# Designing a minibinder against Sporosarcina ComK

The target was the competence protein ComK from Sporosarcina.

Target sequence: MKDEISLFISRTLALKSVHSGKYFSKIITMDGIYFSTLKPIDLLNKACLRHHSSKAGRKEAAKELLKYRQKTPFLISDEVGVFPTNGSKNPDCIWIFSHFFDAKRLDSKNTLLTFNNEITINVPVSLYTVTKQKTRLHTLLSHVQYSKNQYISEQSLFGVKEEHTKYDTESTD

Starting minibinder sequence: QTLEEELEEEGRPPYQAARRKFFREQVKAYQKAKAEGNQEAIEDLLDDDSFSDFLEDHPEVAGMEDDELLAFLHQ

Folding the sequences together gives this model.
Amino acid sequence: MKDEISLFISRTLALKSVHSGKYFSKIITMDGIYFSTLKPIDLLNKACLRHHSSKAGRKEAAKELLKYRQKTPFLISDEVGVFPTNGSKNPDCIWIFSHFFDAKRLDSKNTLLTFNNEITINVPVSLYTVTKQKTRLHTLLSHVQYSKNQYISEQSLFGVKEEHTKYDTESTD
Amino acid sequence: QTLEEELEEEGRPPYQAARRKFFREQVKAYQKAKAEGNQEAIEDLLDDDSFSDFLEDHPEVAGMEDDELLAFLHQ
């Protein structure tokens, strides 16, 4: 099951490459550590397919919005996304999911992530890099919420007026 | 547990070979971008903490030919 199965994104914290026998991925979850015969990019793509898209499509959408060329985060669903710590070709790259975590500097090149369930993960990048990537990912999550609200407002304009006054007062943004 | 497993995996020959390949490719791309004056490509390469740290620690690689670079990476 866990060797070939797509990620359970609501409980996955991090995903990284390994070079160990038949395994190409280490999956760190709220429920423990699992290994997969699939590479991280293939696991991410399978997760995106379950959400009616592809990793390539999700990455392209993120690049369009963020205008960044490197280490592009992307959404797997409207509620869960990932960011890479490094370029995806870097074997040190770790994919961090958008679940809540605190970040603490260990030294100039290493950061400690602590998730709500007290699981910790060392990442081989600076606190600045973690913070920047986390912010980029949250921009994507916020944009999805904004787009959904705009779509709902357009339906209200072309359908019947809603009983809520929210759209009248919030559309000034 | 997970830290000890990561350190063991990082020491394995296939992992080290993958890292050497990554750094060789990045150094060659960096040398090309510098020769061409392509500042955008330089910035893109240095956006990876591992590579920027590697260049900071070993600035001499920027001037190495490929065979010298391979020997350096196998030290």

All structures and effects on binding described here were inferred by computation, and none was observed in an experiment.

## The R69 patch and the loop around P91

Trial 1 made the swap D44->S in the binder's second helix, where the aspartate formed a salt bridge with the target's R69 and rested against Q70. The modelled interface deteriorated sharply, and the variant could not be placed reliably on the target. Serine is short and uncharged, so losing the charge pair with R69 was the likely cause.

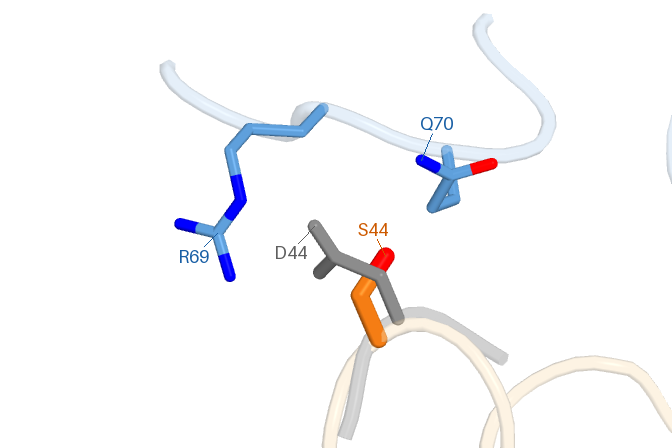
D44->S overlaid on the earlier pose beside target R69 and Q70, with the old side chain in gray, the new one in orange and target residues in blue. Each close-up shows one of several predicted models, with close polar atoms joined by dashes; only those that persist from model to model count as bonds in the text.

Trial 2 tested R19->N in the first helix. The arginine lay against the target's P91 and paired with D92. Relative to the baseline, still the starting design, the modelled interface deteriorated severely. No dependable binding arrangement emerged, probably because asparagine has neither the reach nor the positive charge that suited D92.

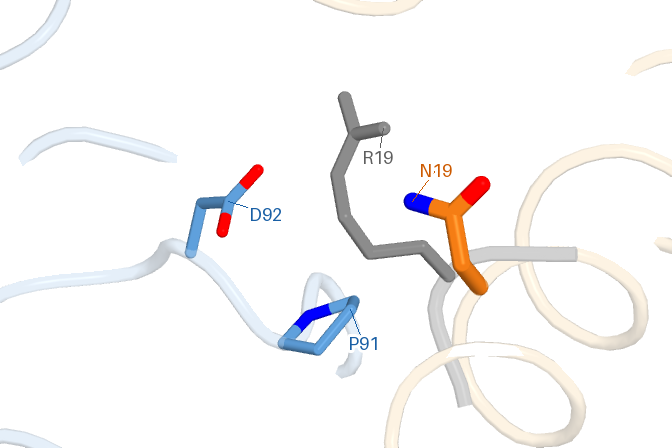
R19->N near target P91 and D92.

In trial 3 the swap was F22->K, replacing a first-helix ring that sat against the target's K89, N90 and P91. The modelled interface deteriorated. The binder adopted a different pose, in which the lysine had no lasting contact with the target. A flexible, charged chain was presumably a poor substitute for a flat surface against proline, especially so near the target's own K89.

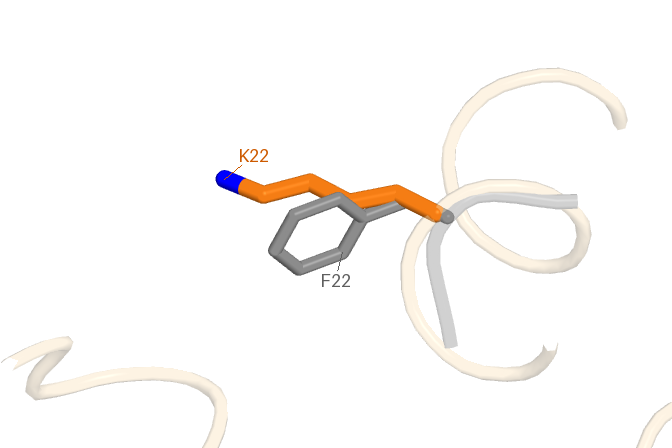
F22->K, with the old binder laid onto the new pose and no target residue near enough to draw.

Trial 4 combined D48->Y/S50->N. Binder D48, in the loop between the second and third helices, hydrogen bonded to the target's N86 and N90 and to the backbone of G87. S50, early in the third helix, bonded to the same asparagines. A large deterioration of the modelled interface followed, leaving no trustworthy pose. Larger side chains may have disrupted this close polar network, although the harm could not be assigned to either swap.

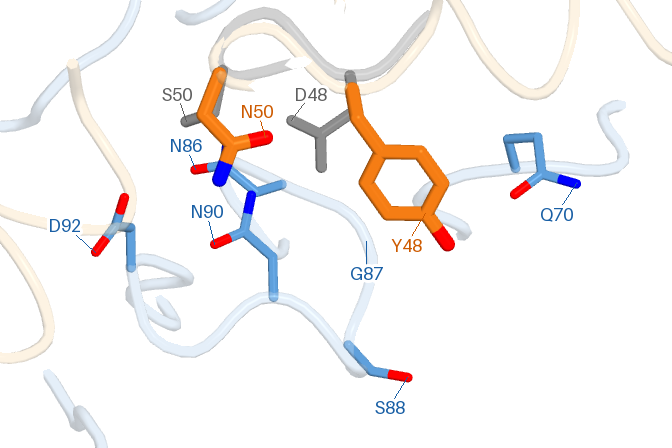
D48->Y/S50->N overlaid on the earlier pose, with target Q70, N86, G87, S88, N90 and D92.

Trial 5 returned to the ring beside the target's K89, N90 and P91 with F22->M. The modelled interface deteriorated greatly, and the binder's placement became uncertain. Methionine is hydrophobic but flexible and has no flat face. Together with the lysine result, this suggested that the site called for an aromatic shape.

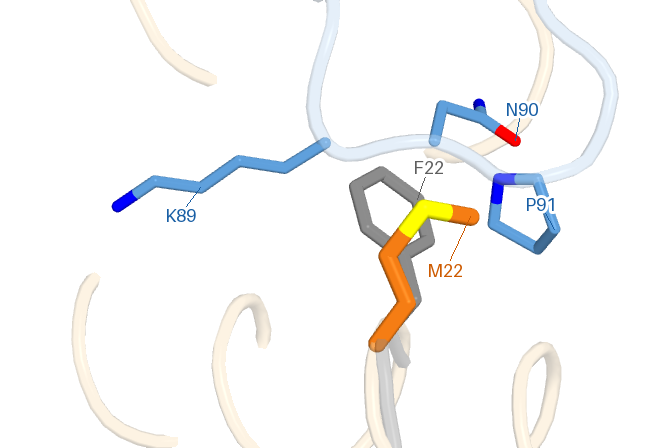
F22->M overlaid on the earlier pose, beside target K89, N90 and P91.

## K109, K71 and the surface of P91

Trial 6 introduced D53->E in the third helix, where the aspartate touched the target's K109. The modelled interface deteriorated. The glutamate kept that contact and added a salt bridge to K109, but binder D57 lost its own bridge to the same lysine. Farther away, binder E4 and L7 picked up contacts with target F35 and Y23, respectively. The longer acid may simply have taken over its neighbor's partner, though the contacts did not fully explain the decline.

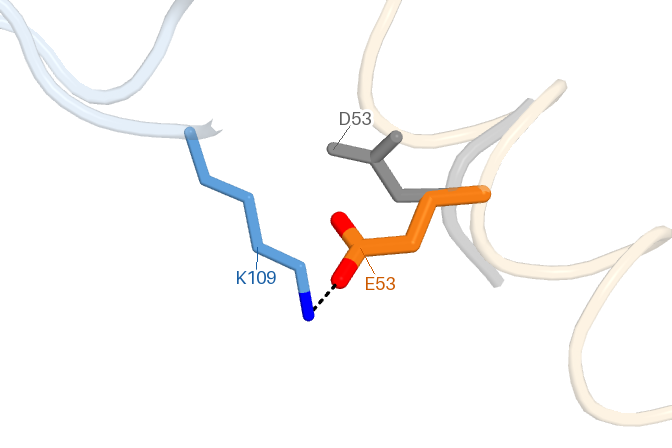
D53->E next to target K109.

Trial 7 paired F22->W/L70->E. The phenylalanine met the target's K89, N90 and P91, while binder L70, in the fifth helix, had no persistent target contact. The modelled interface improved, and this variant became the baseline. Tryptophan touched the same residues as phenylalanine, and E70 likewise made no lasting contact. A broader ring could have covered the target's loop more fully, but this trial alone could not separate the swaps.

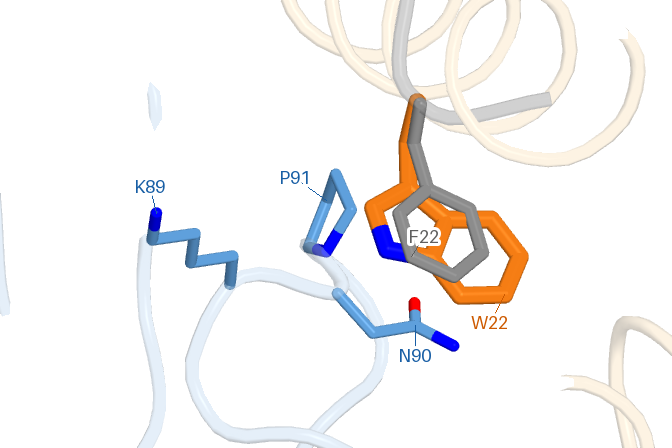
F22->W against target K89, N90 and P91.

Trial 8 reversed a charge with D53->R, again replacing the aspartate that touched the target's K109. The modelled interface improved, so the swap was carried forward. Arginine still lay along K109, despite their like charges, and also hydrogen bonded to the backbone of target S108. Elsewhere, binder Y15 gained contact with target D92, and binder R19 lost its packing against P91. The bond to S108, which neither acid had made, plausibly outweighed the repulsion.

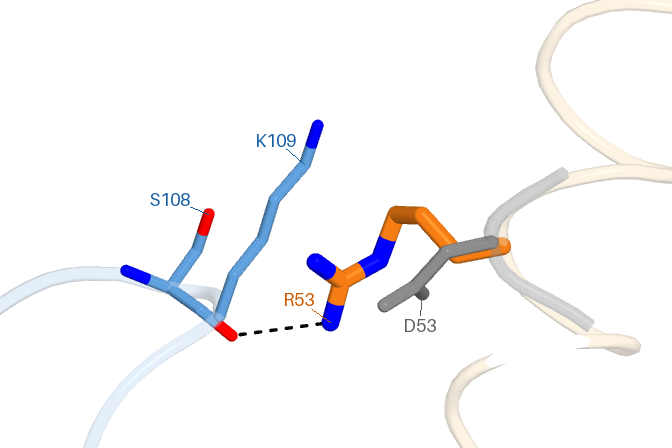
D53->R with target S108 and K109.

Trial 9 lengthened a second-helix acid with D47->E. In the baseline, this aspartate hydrogen bonded to the target's Y68, touched Q70, made a backbone hydrogen bond with K71 and formed salt bridges with K71 and K132. The modelled interface was essentially unchanged, and the baseline stood. Glutamate preserved everything except the bond to Y68. Flexible lysines could probably accommodate either length of acid.

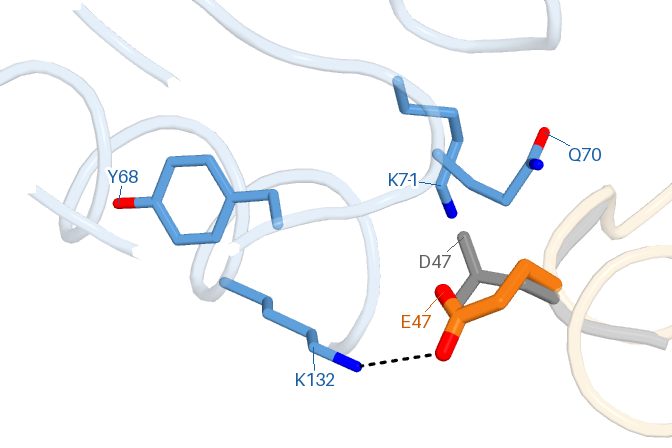
D47->E among target Y68, Q70, K71 and K132.

Trial 10 applied W22->F/R53->D, restoring the starting residues at both positions while keeping binder E70. The tryptophan had covered the target's K89, N90 and P91, and the arginine had engaged S108 and K109. The modelled interface deteriorated markedly. Phenylalanine touched the same loop residues, but aspartate retained only the K109 contact. Binder E8 also lost a salt bridge to target K26, and binder Y15 no longer packed against D92. The smaller ring and the missing S108 bond could both have contributed, and E70 was evidently not enough to compensate.

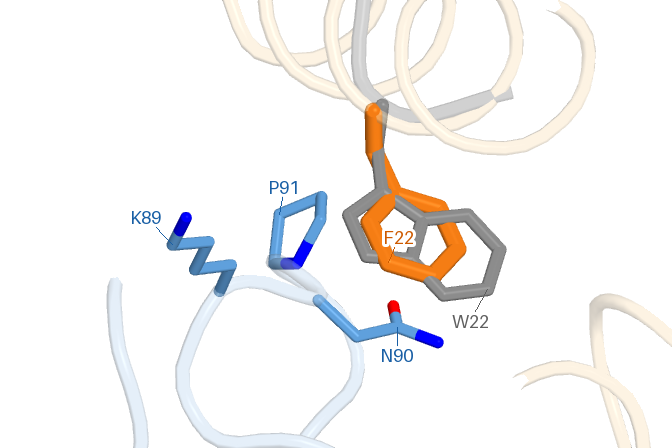
W22->F beside target K89, N90 and P91.

Trial 11 brought together R19->Y/S50->A. In this baseline the arginine only grazed the target's P91 and D92, whereas the serine hydrogen bonded to N86 and N90. The modelled interface deteriorated steeply, with no credible pose to inspect. Alanine lacks serine's hydroxyl, and tyrosine offers no positive charge to D92. Either loss might have been responsible, although trial 2 had already shown position 19 to be sensitive by itself.

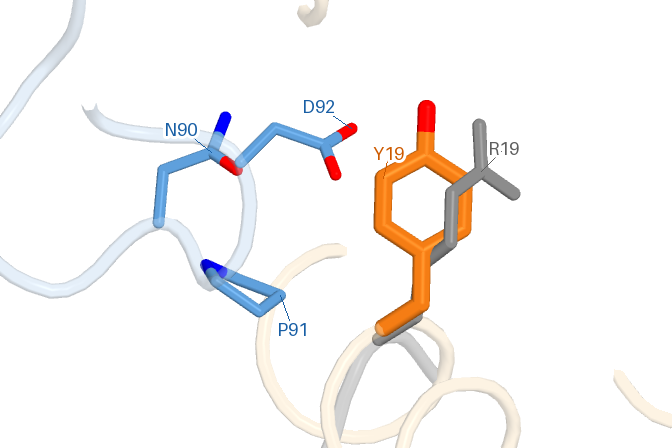
R19->Y near target N90, P91 and D92.

## The patch at S20 and F35, and the asparagine pair

Trial 12 made the swap L7->I in the first helix, where leucine rested on the target's S20 and F35. The modelled interface improved, and the isoleucine variant became the baseline. I7 kept those contacts, reached target Y23 and made a backbone hydrogen bond with S20. Binder E10 also gained a hydrogen bond to S20, while binder Y15 lost its packing against D92 and W22 its contact with K89. Isoleucine branches closer to the backbone than leucine, which may have seated this part of the helix more snugly.

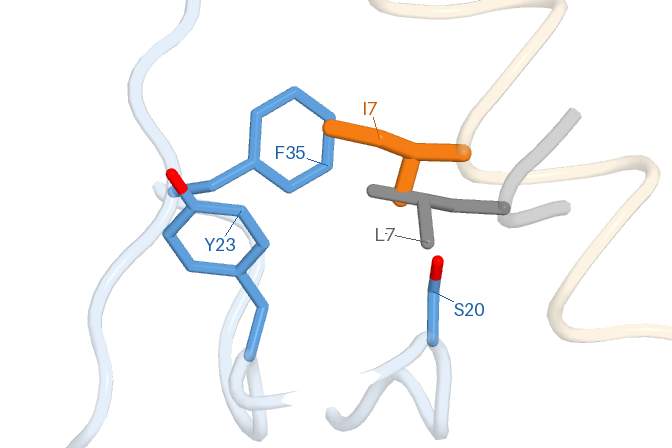
L7->I with target S20, Y23 and F35.

Trial 13 examined H74->R in the fifth helix, at a histidine with no consistent target contact. There was no appreciable change in the modelled interface, and the swap was not kept. Arginine found no steady partner either, as might be expected for a position outside the binding surface.

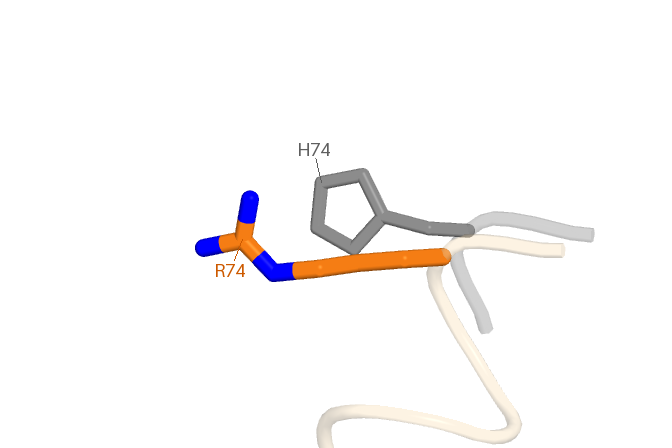
H74->R, with no target residue close enough to be shown.

Trial 14 tested D48->H, replacing the loop aspartate that bonded to the target's N86, G87 and N90. The modelled interface deteriorated. Histidine abandoned that network and leaned against target Q70 and K71 instead. Binder D47 lost its contact with Q70, R19 its salt bridge to D92, and I7 its backbone bond to S20. New packing of binder I7, Y15 and W22 against target V18, D92 and K89, respectively, did not make up the difference. The ring apparently could not reproduce the hydrogen bonding of a compact carboxylate.

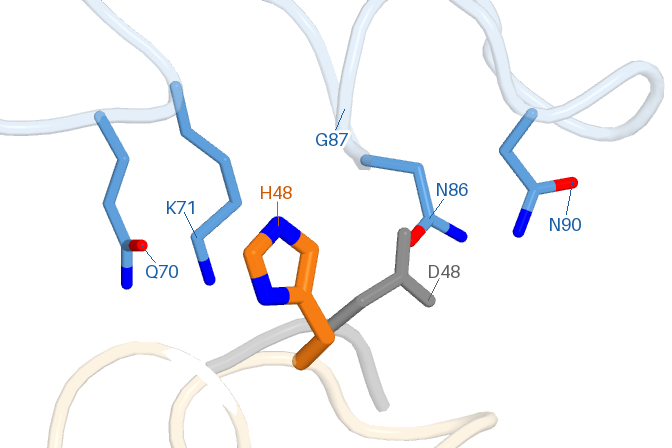
D48->H with target Q70, K71, N86, G87 and N90.

Trial 15 enlarged a first-helix side chain with I7->F. The isoleucine had contacted the target's S20, Y23 and F35 and bonded to S20 through the backbone. This time the modelled interface deteriorated. Phenylalanine touched only S20. Binder E4 lost its packing against target K26 and F35, and binder E8 its salt bridge to K26, although W22 regained K89. The ring was probably too bulky to settle where leucine and isoleucine had fitted, displacing the start of the helix.

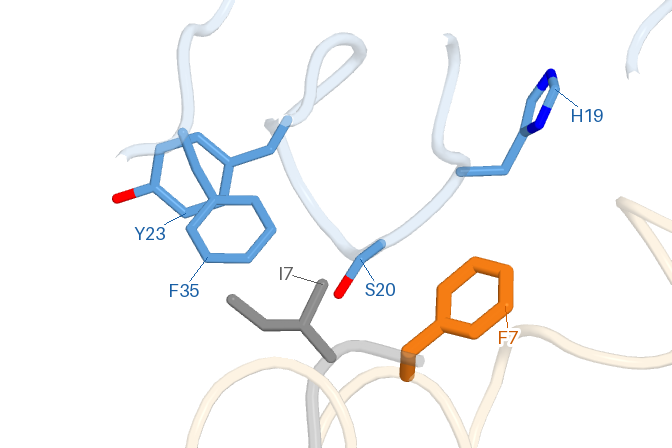
I7->F near target H19, S20, Y23 and F35.

## S108 and the loop from N86 to P91

In trial 16, R53->M replaced the arginine that hydrogen bonded to the target's S108 and lay beside the like-charged K109. The modelled interface deteriorated dramatically. Methionine still touched K109 but made no bond to S108. The first helix suffered too, as binder I7 and E10 lost their hydrogen bonds to S20 and E8 lost its bridge to K26. Because removing the repulsion brought no net benefit, arginine's value seemed to lie in a hydrogen-bonding tip on a long chain.

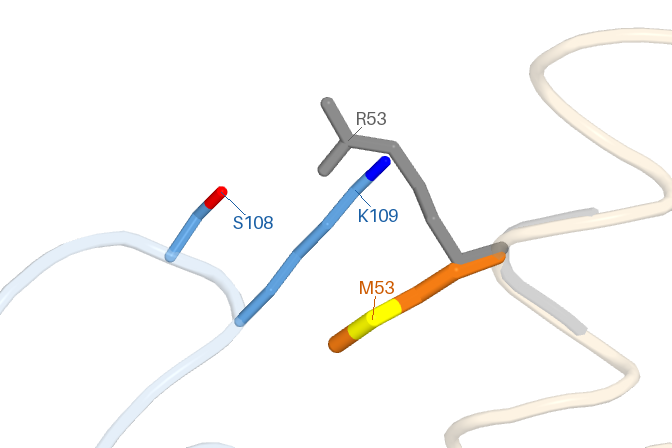
R53->M beside target S108 and K109.

Trial 17 tried D48->T at the aspartate held by the target's N86, G87 and N90. The deterioration of the modelled interface was severe, and no pose could be assigned with confidence. Threonine is small and polar, so avoiding bulk was not sufficient. Taken with the histidine and tyrosine variants, the result pointed to a need for aspartate's charge and hydrogen-bond-accepting geometry.

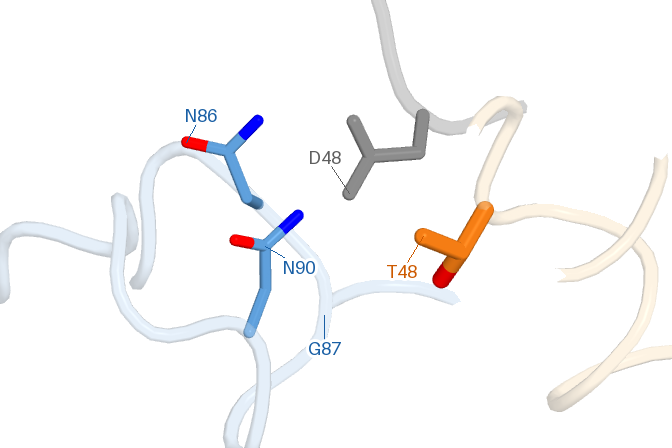
D48->T with target N86, G87 and N90.

Trial 18 made W22->F on its own, at a tryptophan that now contacted the target's N90 and P91. The modelled interface deteriorated by a wide margin. Phenylalanine touched both residues and K89 as well, so the contacts did not explain the loss, though tryptophan's larger surface may have mattered. This single swap supported crediting W22 for the gain in trial 7.

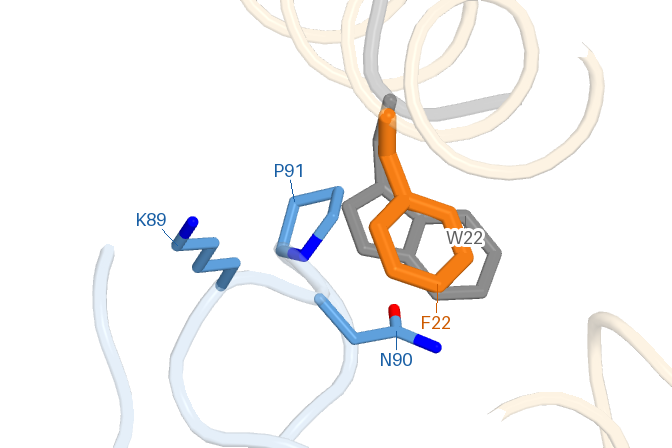
W22->F against target K89, N90 and P91.

## The resulting interface

The best design was the baseline established in trial 12, carrying L7->I/F22->W/D53->R/L70->E. Its modelled interface was greatly improved over that of the starting design and was predicted with confidence.

Final minibinder sequence: QTLEEEIEEEGRPPYQAARRKWFREQVKAYQKAKAEGNQEAIEDLLDDDSFSRFLEDHPEVAGMEDDELEAFLHQ

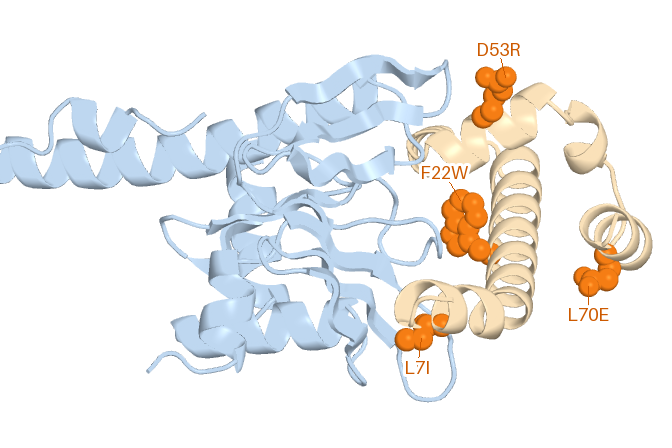
The whole final complex, with the target in pale blue, the binder in pale orange and side chains that differ from the start as orange spheres.

Along the binder's first helix, the predictions favored isoleucine at position 7 for the target's S20, Y23 and F35, arginine at 19 for D92, and tryptophan at 22 for N90 and P91. Binder E4 and E8 paired with target K26, while P14, Y15 and A18 covered H19 and P91, but these positions were not varied.

In the middle of the binder, the predictions favored aspartate at 44 for the target's R69, either acid at 47 for K71, and aspartate at 48 for N86, G87 and N90. Binder S50 shared those asparagines and appeared worth keeping, although it was never changed alone. Binder D49, also untested, bonded to target S126 and T129. At position 53, arginine reaching target S108 was preferred, with binder D57 supplying the salt bridge to K109.

The predictions argued against phenylalanine at 7, a smaller or nonaromatic side chain at 22, an acid or methionine at 53, and removing the charge at 19, 44 or 48. Positions 70 and 74 made no lasting target contact and showed no benefit of their own. Overall, the computed results favored a binder that matched the shape of the target's hydrophobic patches and preserved its polar networks, since neither a conservative swap nor an added salt bridge guaranteed a better modelled interface.